# Tuning a minibinder for an ABC transporter ATP-binding protein

The target, an ABC transporter ATP-binding protein from Entomoplasmatales: MIQITNLTKKYGEKVGNFDINLSLKEGETLGIVGPNGAGKTTLIRQLLGFIHSTSGNITINGFDPWKKREEIMKFTGYVAGEISLYDTFTGLQYLKLVAKLKPETEWDFVEKLIKHFEIDVTKKIKKMSKGMKQKIAVIAAVMNKPRFLVLDEPTSGLDPVMQDRFNELIFKLKKEHKTTIIICSHIFEEVIKLSSHIGFIKEGKLIEQYEVEDKDIEKLNQKFQSIFGKADAL

The starting design, a 76-residue minibinder: QLTEKQIKALEEYYENRFDKYVEIVKELIKEALGDDDDDDDDDDLTDEEFEEILEKALEKDSKNPKKFIKKLLKQQ

Co-folded model of the target and the binder:
């Protein structure tokens, strides 16, 4: 599904992505974990064709995202790390607008998502909290049951109950639609339970990619601490 | 005077059909409700009226973003 080979995007000496290699099979979920500024968003923007790499290659279902952005977007859902929505619309108006451009969208599923997140879609987006905007963005990203889903800090602004509702949605997409998912987060504990594979990113480099097994979560947590260190205050 | 890089950036921005479609929808709403720069009167539209605007915008959606950008540049 996803193949990345020697991918580099230079913005500065330690800013960008540097020689990233990654593969992800259809239906797999990769959690990319690292601190803010480690290169997670730069990687996502290249995957979505928003920016062009300095060197290296990306294929998504056989398509180059820089050359074939519109074709990839037909089957790709995306939640940005900093949500920027068309704030002059109500939530409902926005969701209907998005659905018109996603012809495989079943409105009954959108209504189930609205109920699932307990979101008042009659409110103008301009007047919504960060958490309400996050829910709208998630619904818009998954409404057509995408084959590929890219999530940048997707639980930002959600309270713990709504984070559980988000996790339930991710499990449903994986189980019922075999969605291939990349989740970027700076919080290891939030992504480990959703992911079949974990990758640690530091200073624009993907250090390693690990398969997650049920009994190895503590080992992966120890490896996370080893790579990123812990506060010496302990 | 716009540079070649600025023109190319505008073309790439509007090659995204979603952003172009949204701008068409905004123009149709403005035509339906009147032009008020300080007013967020979108909630004056019924659900049915909004659906009609979405359908009209979809029919007006252009596959050639260069023509759309050229129109925007003339309005400067």

The target site combines aromatic and aliphatic residues (F50, W66, Y86, F89, Y94, L97, L101) with charged ones (R45, E70, K96, K100, K124). Every structure and binding effect here is computed rather than measured.

Each trial changes the binder and is compared with the current lead. At first that is the starting design, which the model cannot place on the target with confidence.

## The binder's helices and connecting loop

Q: Trial 1 combines F18W in helix 1 with E51V and E55A in helix 2. Is this variant a poorer predicted binder than the current lead?

A: Yes, a poorer one. It enlarges an aromatic ring and removes two negative charges, but neither design docks reliably, so contacts cannot explain the drop.

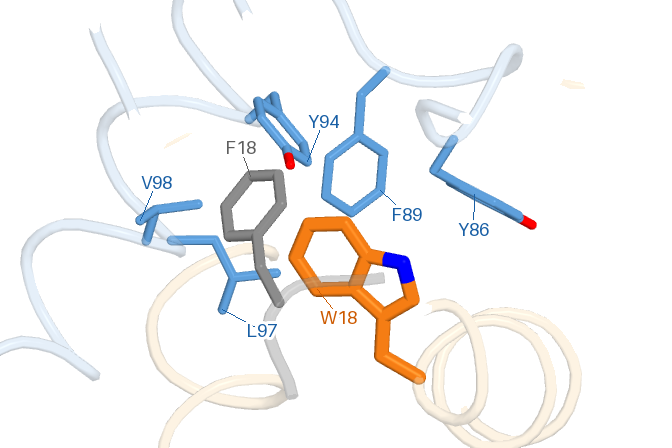
F18W near target Y86, F89 and Y94, designs superimposed, with the old side chain gray, the new one orange and target residues blue. In every panel, a dashed line is a polar contact in that particular model; the discussion ignores those that don't recur across predictions.

Q: Can I order trial 2, V22M in helix 1, without worrying about losing binding?

A: No, binding is predicted to drop. Methionine is longer and more flexible than valine, and the binder's placement stays uncertain.

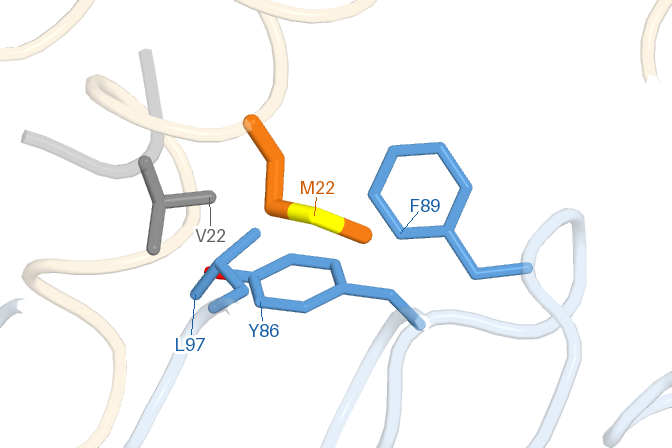
V22M beside target Y86, F89 and L97.

Q: How would trial 3, with F18Y and V25I in helix 1 and D40N in the loop, change engagement with the target?

A: It weakens predicted engagement. All three changes are conservative, adding a hydroxyl, adding a methyl and neutralizing an acid. None can be blamed individually.

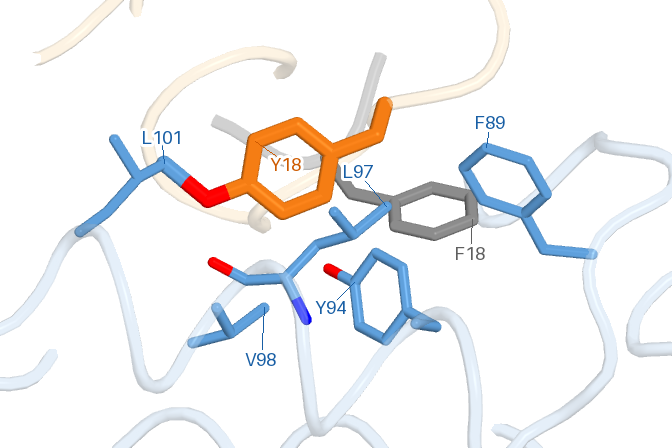
F18Y near target Y94, L97 and L101, designs superimposed.

Q: Does trial 4, with E15F and D19N in helix 1 and F50L in helix 2, enhance binding?

A: No, it reduces modelled binding. Helix 1 loses two acids and helix 2 an aromatic ring, with no dependable structure to show which matters.

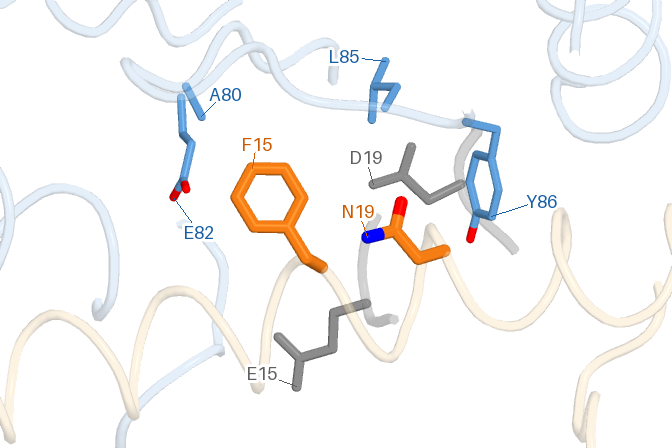
E15F and D19N near target E82, L85 and Y86, designs superimposed.

Q: If we make V22S in trial 5, do we lose affinity?

A: Yes, predicted affinity falls. Small, polar serine fails to improve on valine, as the larger methionine does. The position of the binder remains unresolved, so the reason is unknown.

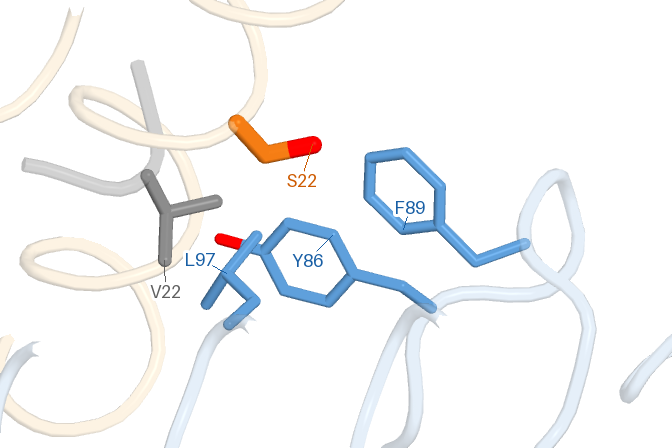
V22S beside target Y86, F89 and L97.

Q: Trial 6 joins F18Y with D41E in the loop and F50G in helix 2. Is it a poorer binder than the current lead?

A: Yes, the prediction is poorer. Glycine removes a whole side chain and tends to destabilize helices, a possible cost that this combination does not isolate.

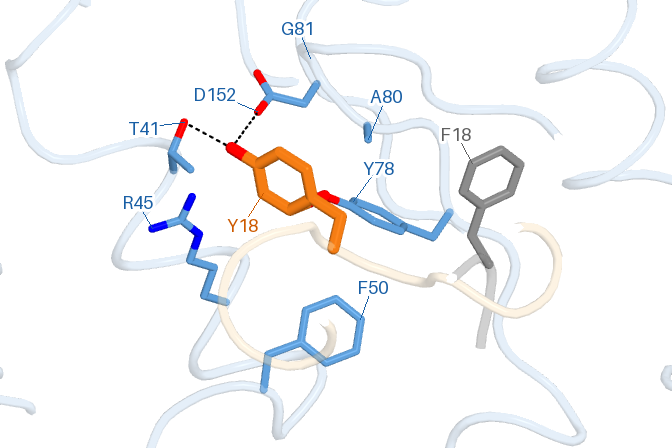
F18Y near target R45, F50 and Y78, designs superimposed.

Q: Can I safely order trial 7, with D42E in the loop and E51S and L54F in helix 2?

A: No, expect binding to drop. The loop keeps its charge, while helix 2 loses an acid and gains a ring. No trustworthy interface emerges to interpret.

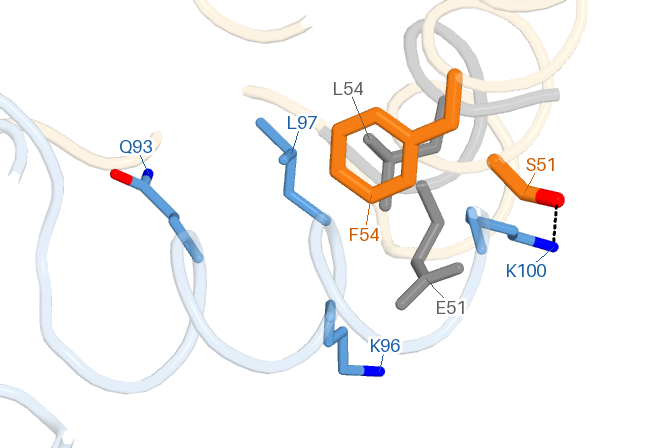
L54F and E51S near target Q93, K96, L97 and K100.

Q: How would E51Y alone, trial 8, change the binder's engagement?

A: It weakens engagement in the model. Trading a carboxylate for an aromatic ring could cost attraction to the site's lysines, but without a settled pose that is conjecture.

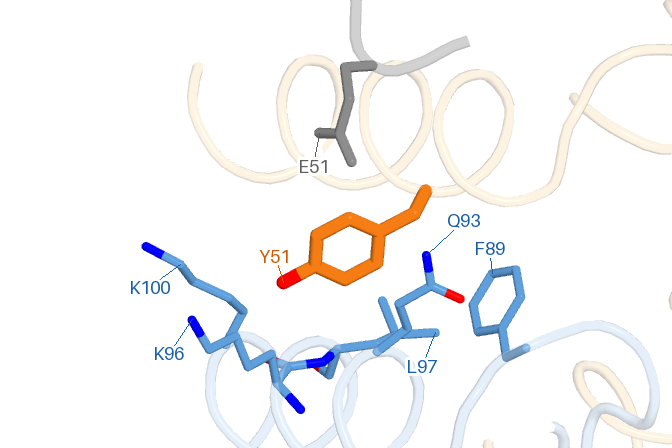
E51Y near target Q93, K96 and K100, designs superimposed.

Q: Does trial 9, combining F18W, D19Q and L54F, enhance binding?

A: No, it reduces predicted binding. Both helices gain bulk and helix 1 loses a charge, yet the binder still finds no definite place on the target.

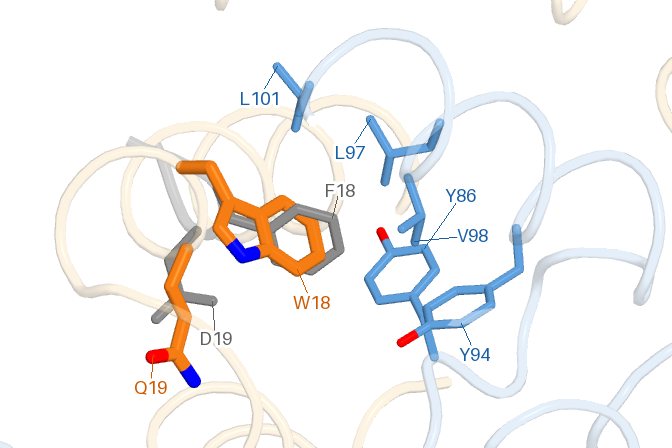
F18W and D19Q near target Y86, Y94 and L97.

Q: If we make V22W, D42Q and F50N in trial 10, do we lose affinity?

A: Yes, computed affinity falls. Helix 1 gains a large ring, while the loop and helix 2 each receive a neutral amide. Their effects cannot be separated.

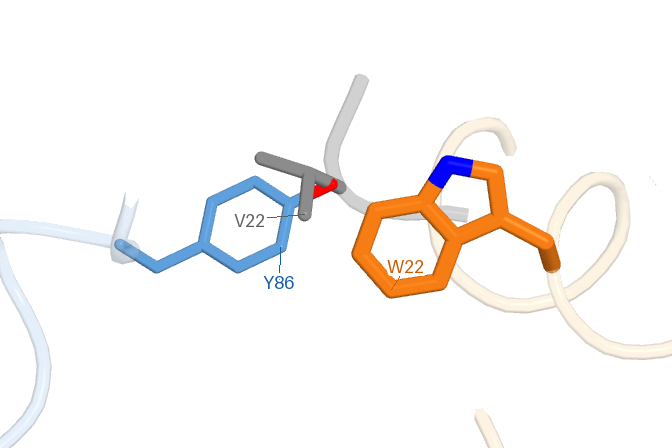
V22W near target Y86, designs superimposed.

Q: Is trial 11, F18W by itself, a poorer binder than the current lead?

A: Yes, it is predicted to be poorer. Tryptophan is unfavorable here even without the accompanying changes of trials 1 and 9, though no reliable contacts show why.

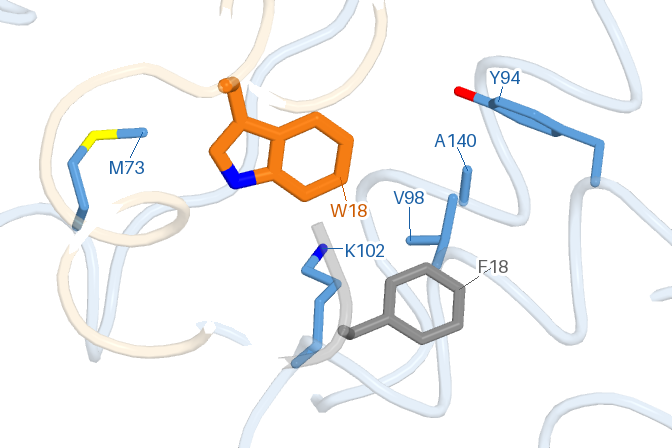
F18W near target M73, Y94 and V98, designs superimposed.

Q: Can I order trial 12, E51K, without worrying about losing binding?

A: No, the model expects binding to drop. The docking is still ambiguous, but every replacement for E51 so far removes its negative charge and fares worse, suggesting that the acid is useful.

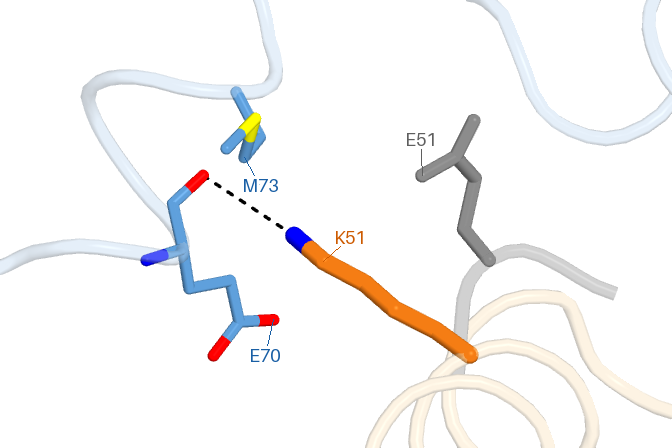
E51K near target E70 and M73, designs superimposed.

Q: How would trial 13, D42F in the loop, change engagement with the target?

A: It strengthens predicted engagement, and the variant becomes the current lead. With D42, the binder has no well-defined pose. Now it does: F42 rests against target T88 and F89, and a backbone hydrogen bond links it to target Q93.

Phenylalanine plausibly gives this very acidic loop a nonpolar anchor, which aspartate cannot supply. Neither can the glutamate and glutamine tried here earlier, although both come with other changes.

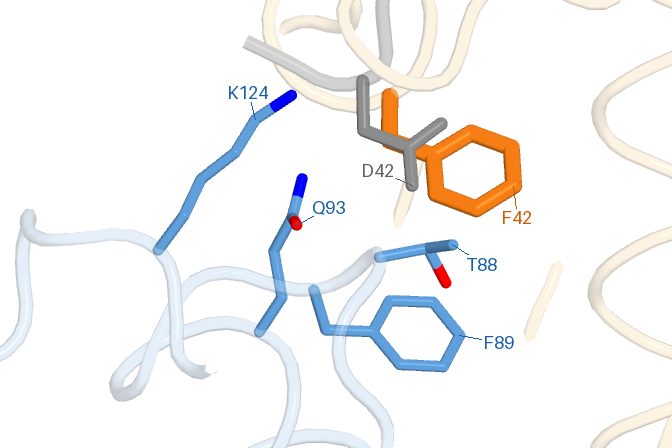
D42F beside target T88, F89, Q93 and K124.

## The surface from target G49 to K124

Q: Trial 14 adds Y14N in helix 1, D43E in the loop and F50Y in helix 2. Does it enhance binding?

A: Yes, it greatly enhances predicted binding, and all three changes carry forward.

Binder Y14 lies against target W66 and R69 and hydrogen bonds to R69. The smaller N14 stays against R69 but bonds to the backbone of target G49, and binder I7 now meets target H52 and W66. Binder Y50 keeps phenylalanine's packing on target F89 and Q93 and adds a hydrogen bond to the Q93 backbone, a role suited to its hydroxyl.

There are losses too. Binder D43 forms a salt bridge with target K124, which E43 only grazes, and binder E51 loses its bridge to target K96. Binder D40 also replaces D39 against target T88. The new backbone bonds and closer seating of helix 1 may outweigh the losses, but no single change can take the credit.

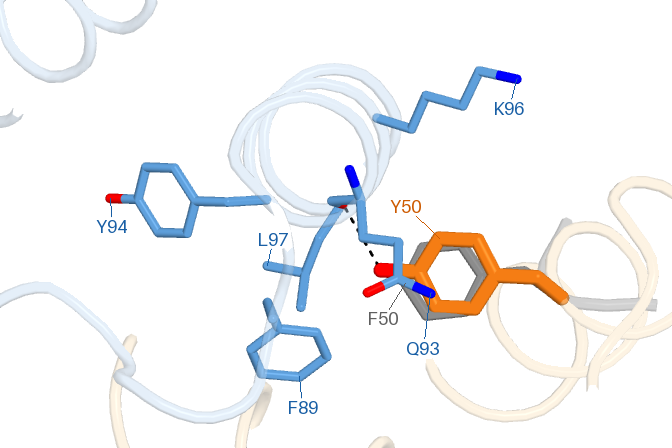
F50Y beside target F89, Q93, K96 and L97.

## The surface around target E70, W66 and K100

Q: If we add P65F in helix 2 for trial 15, do we lose affinity?

A: No, we are predicted to gain it, and this variant becomes the current lead. Binder P65 only brushes target E70, whereas F65 packs against it. Elsewhere on the helix, binder L58 comes into contact with target K100.

The longer reach of phenylalanine probably lets it cover the nonpolar stem of the glutamate. Replacing proline may also adjust the helix, which could account for the L58 contact.

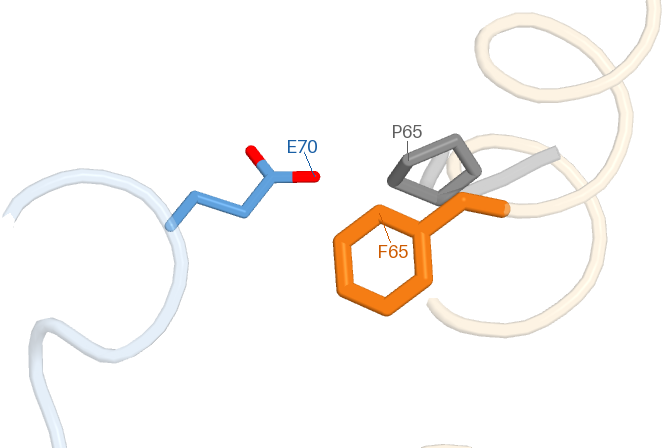
P65F beside target E70.

Q: Trial 16 combines E11M and V25L in helix 1 with E51L in helix 2. Is it a poorer binder than the current lead?

A: Yes, a far poorer one in the prediction, so the changes are discarded. In the current lead, binder E11 forms a salt bridge with target K9, hydrogen bonds to the H52 backbone and packs against I51 and W66. Binder V25 sits on target F89 and L97, and binder E51 pairs with target K100.

The variant can no longer be placed with confidence. Methionine and leucine cannot form salt bridges, and leucine may fit badly in valine's space. Any of these could contribute.

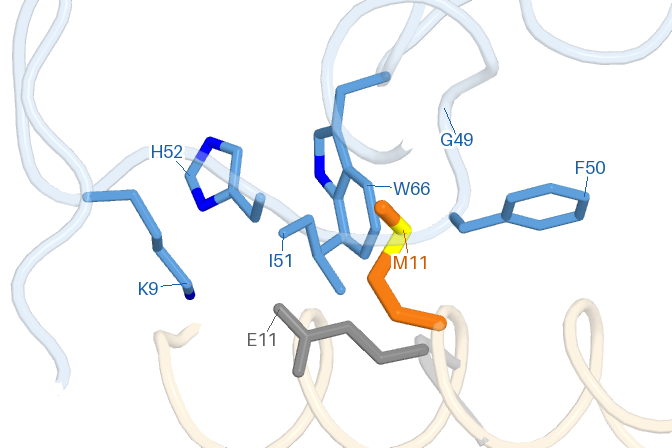
E11M near target K9, I51, H52 and W66, designs superimposed.

## The whole interface

The best design comes from trial 15 and carries Y14N, D42F, D43E, F50Y and P65F. It has a confidently modelled interface and is predicted to bind far better than the start.

Its sequence: QLTEKQIKALEEYNENRFDKYVEIVKELIKEALGDDDDDDDFEDLTDEEYEEILEKALEKDSKNFKKFIKKLLKQQ

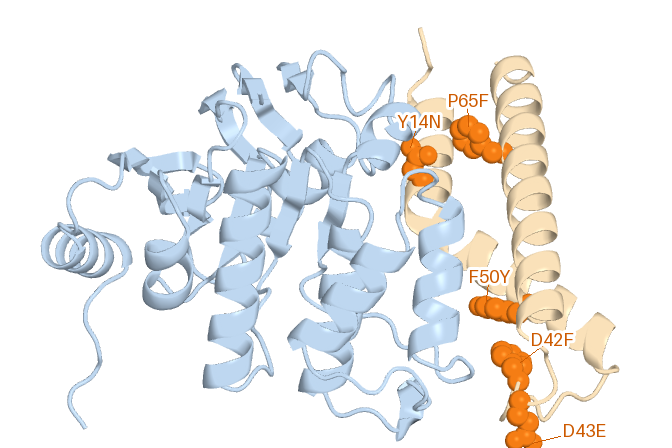
The final complex, with the target pale blue, the binder pale orange and side chains that differ from the start as orange spheres.

The predictions favor a hydrophobic center on helix 1. Binder F18, Y21, V22 and V25 together cover target Y86, F89, Y94, L97, V98 and L101, while binder I7 and L10 meet target W66. Phenylalanine is favored at binder position 42, against target T88 and F89, and at 65, against target E70. Each helps as a single change. Binder L54 and L58 add packing against target K100.

Around this packing, the models favor matched polar groups. Binder N14 and Y50 hydrogen bond to the target backbone, though they are tested only together with E43. Binder acids pair with target bases: E11 with K9, E15 with R45, D41 with K124, and E51 and E55 with K100. Binder R17 complements target E70.

The predictions argue against making E11 and E51 hydrophobic while enlarging V25. More tentatively, since these trials lack a reliable pose, they discourage tryptophan at binder position 18, methionine or serine at 22, and tyrosine or lysine at 51. They favor adding nonpolar bulk where it can pack, while keeping the acids that face the target's positive charges.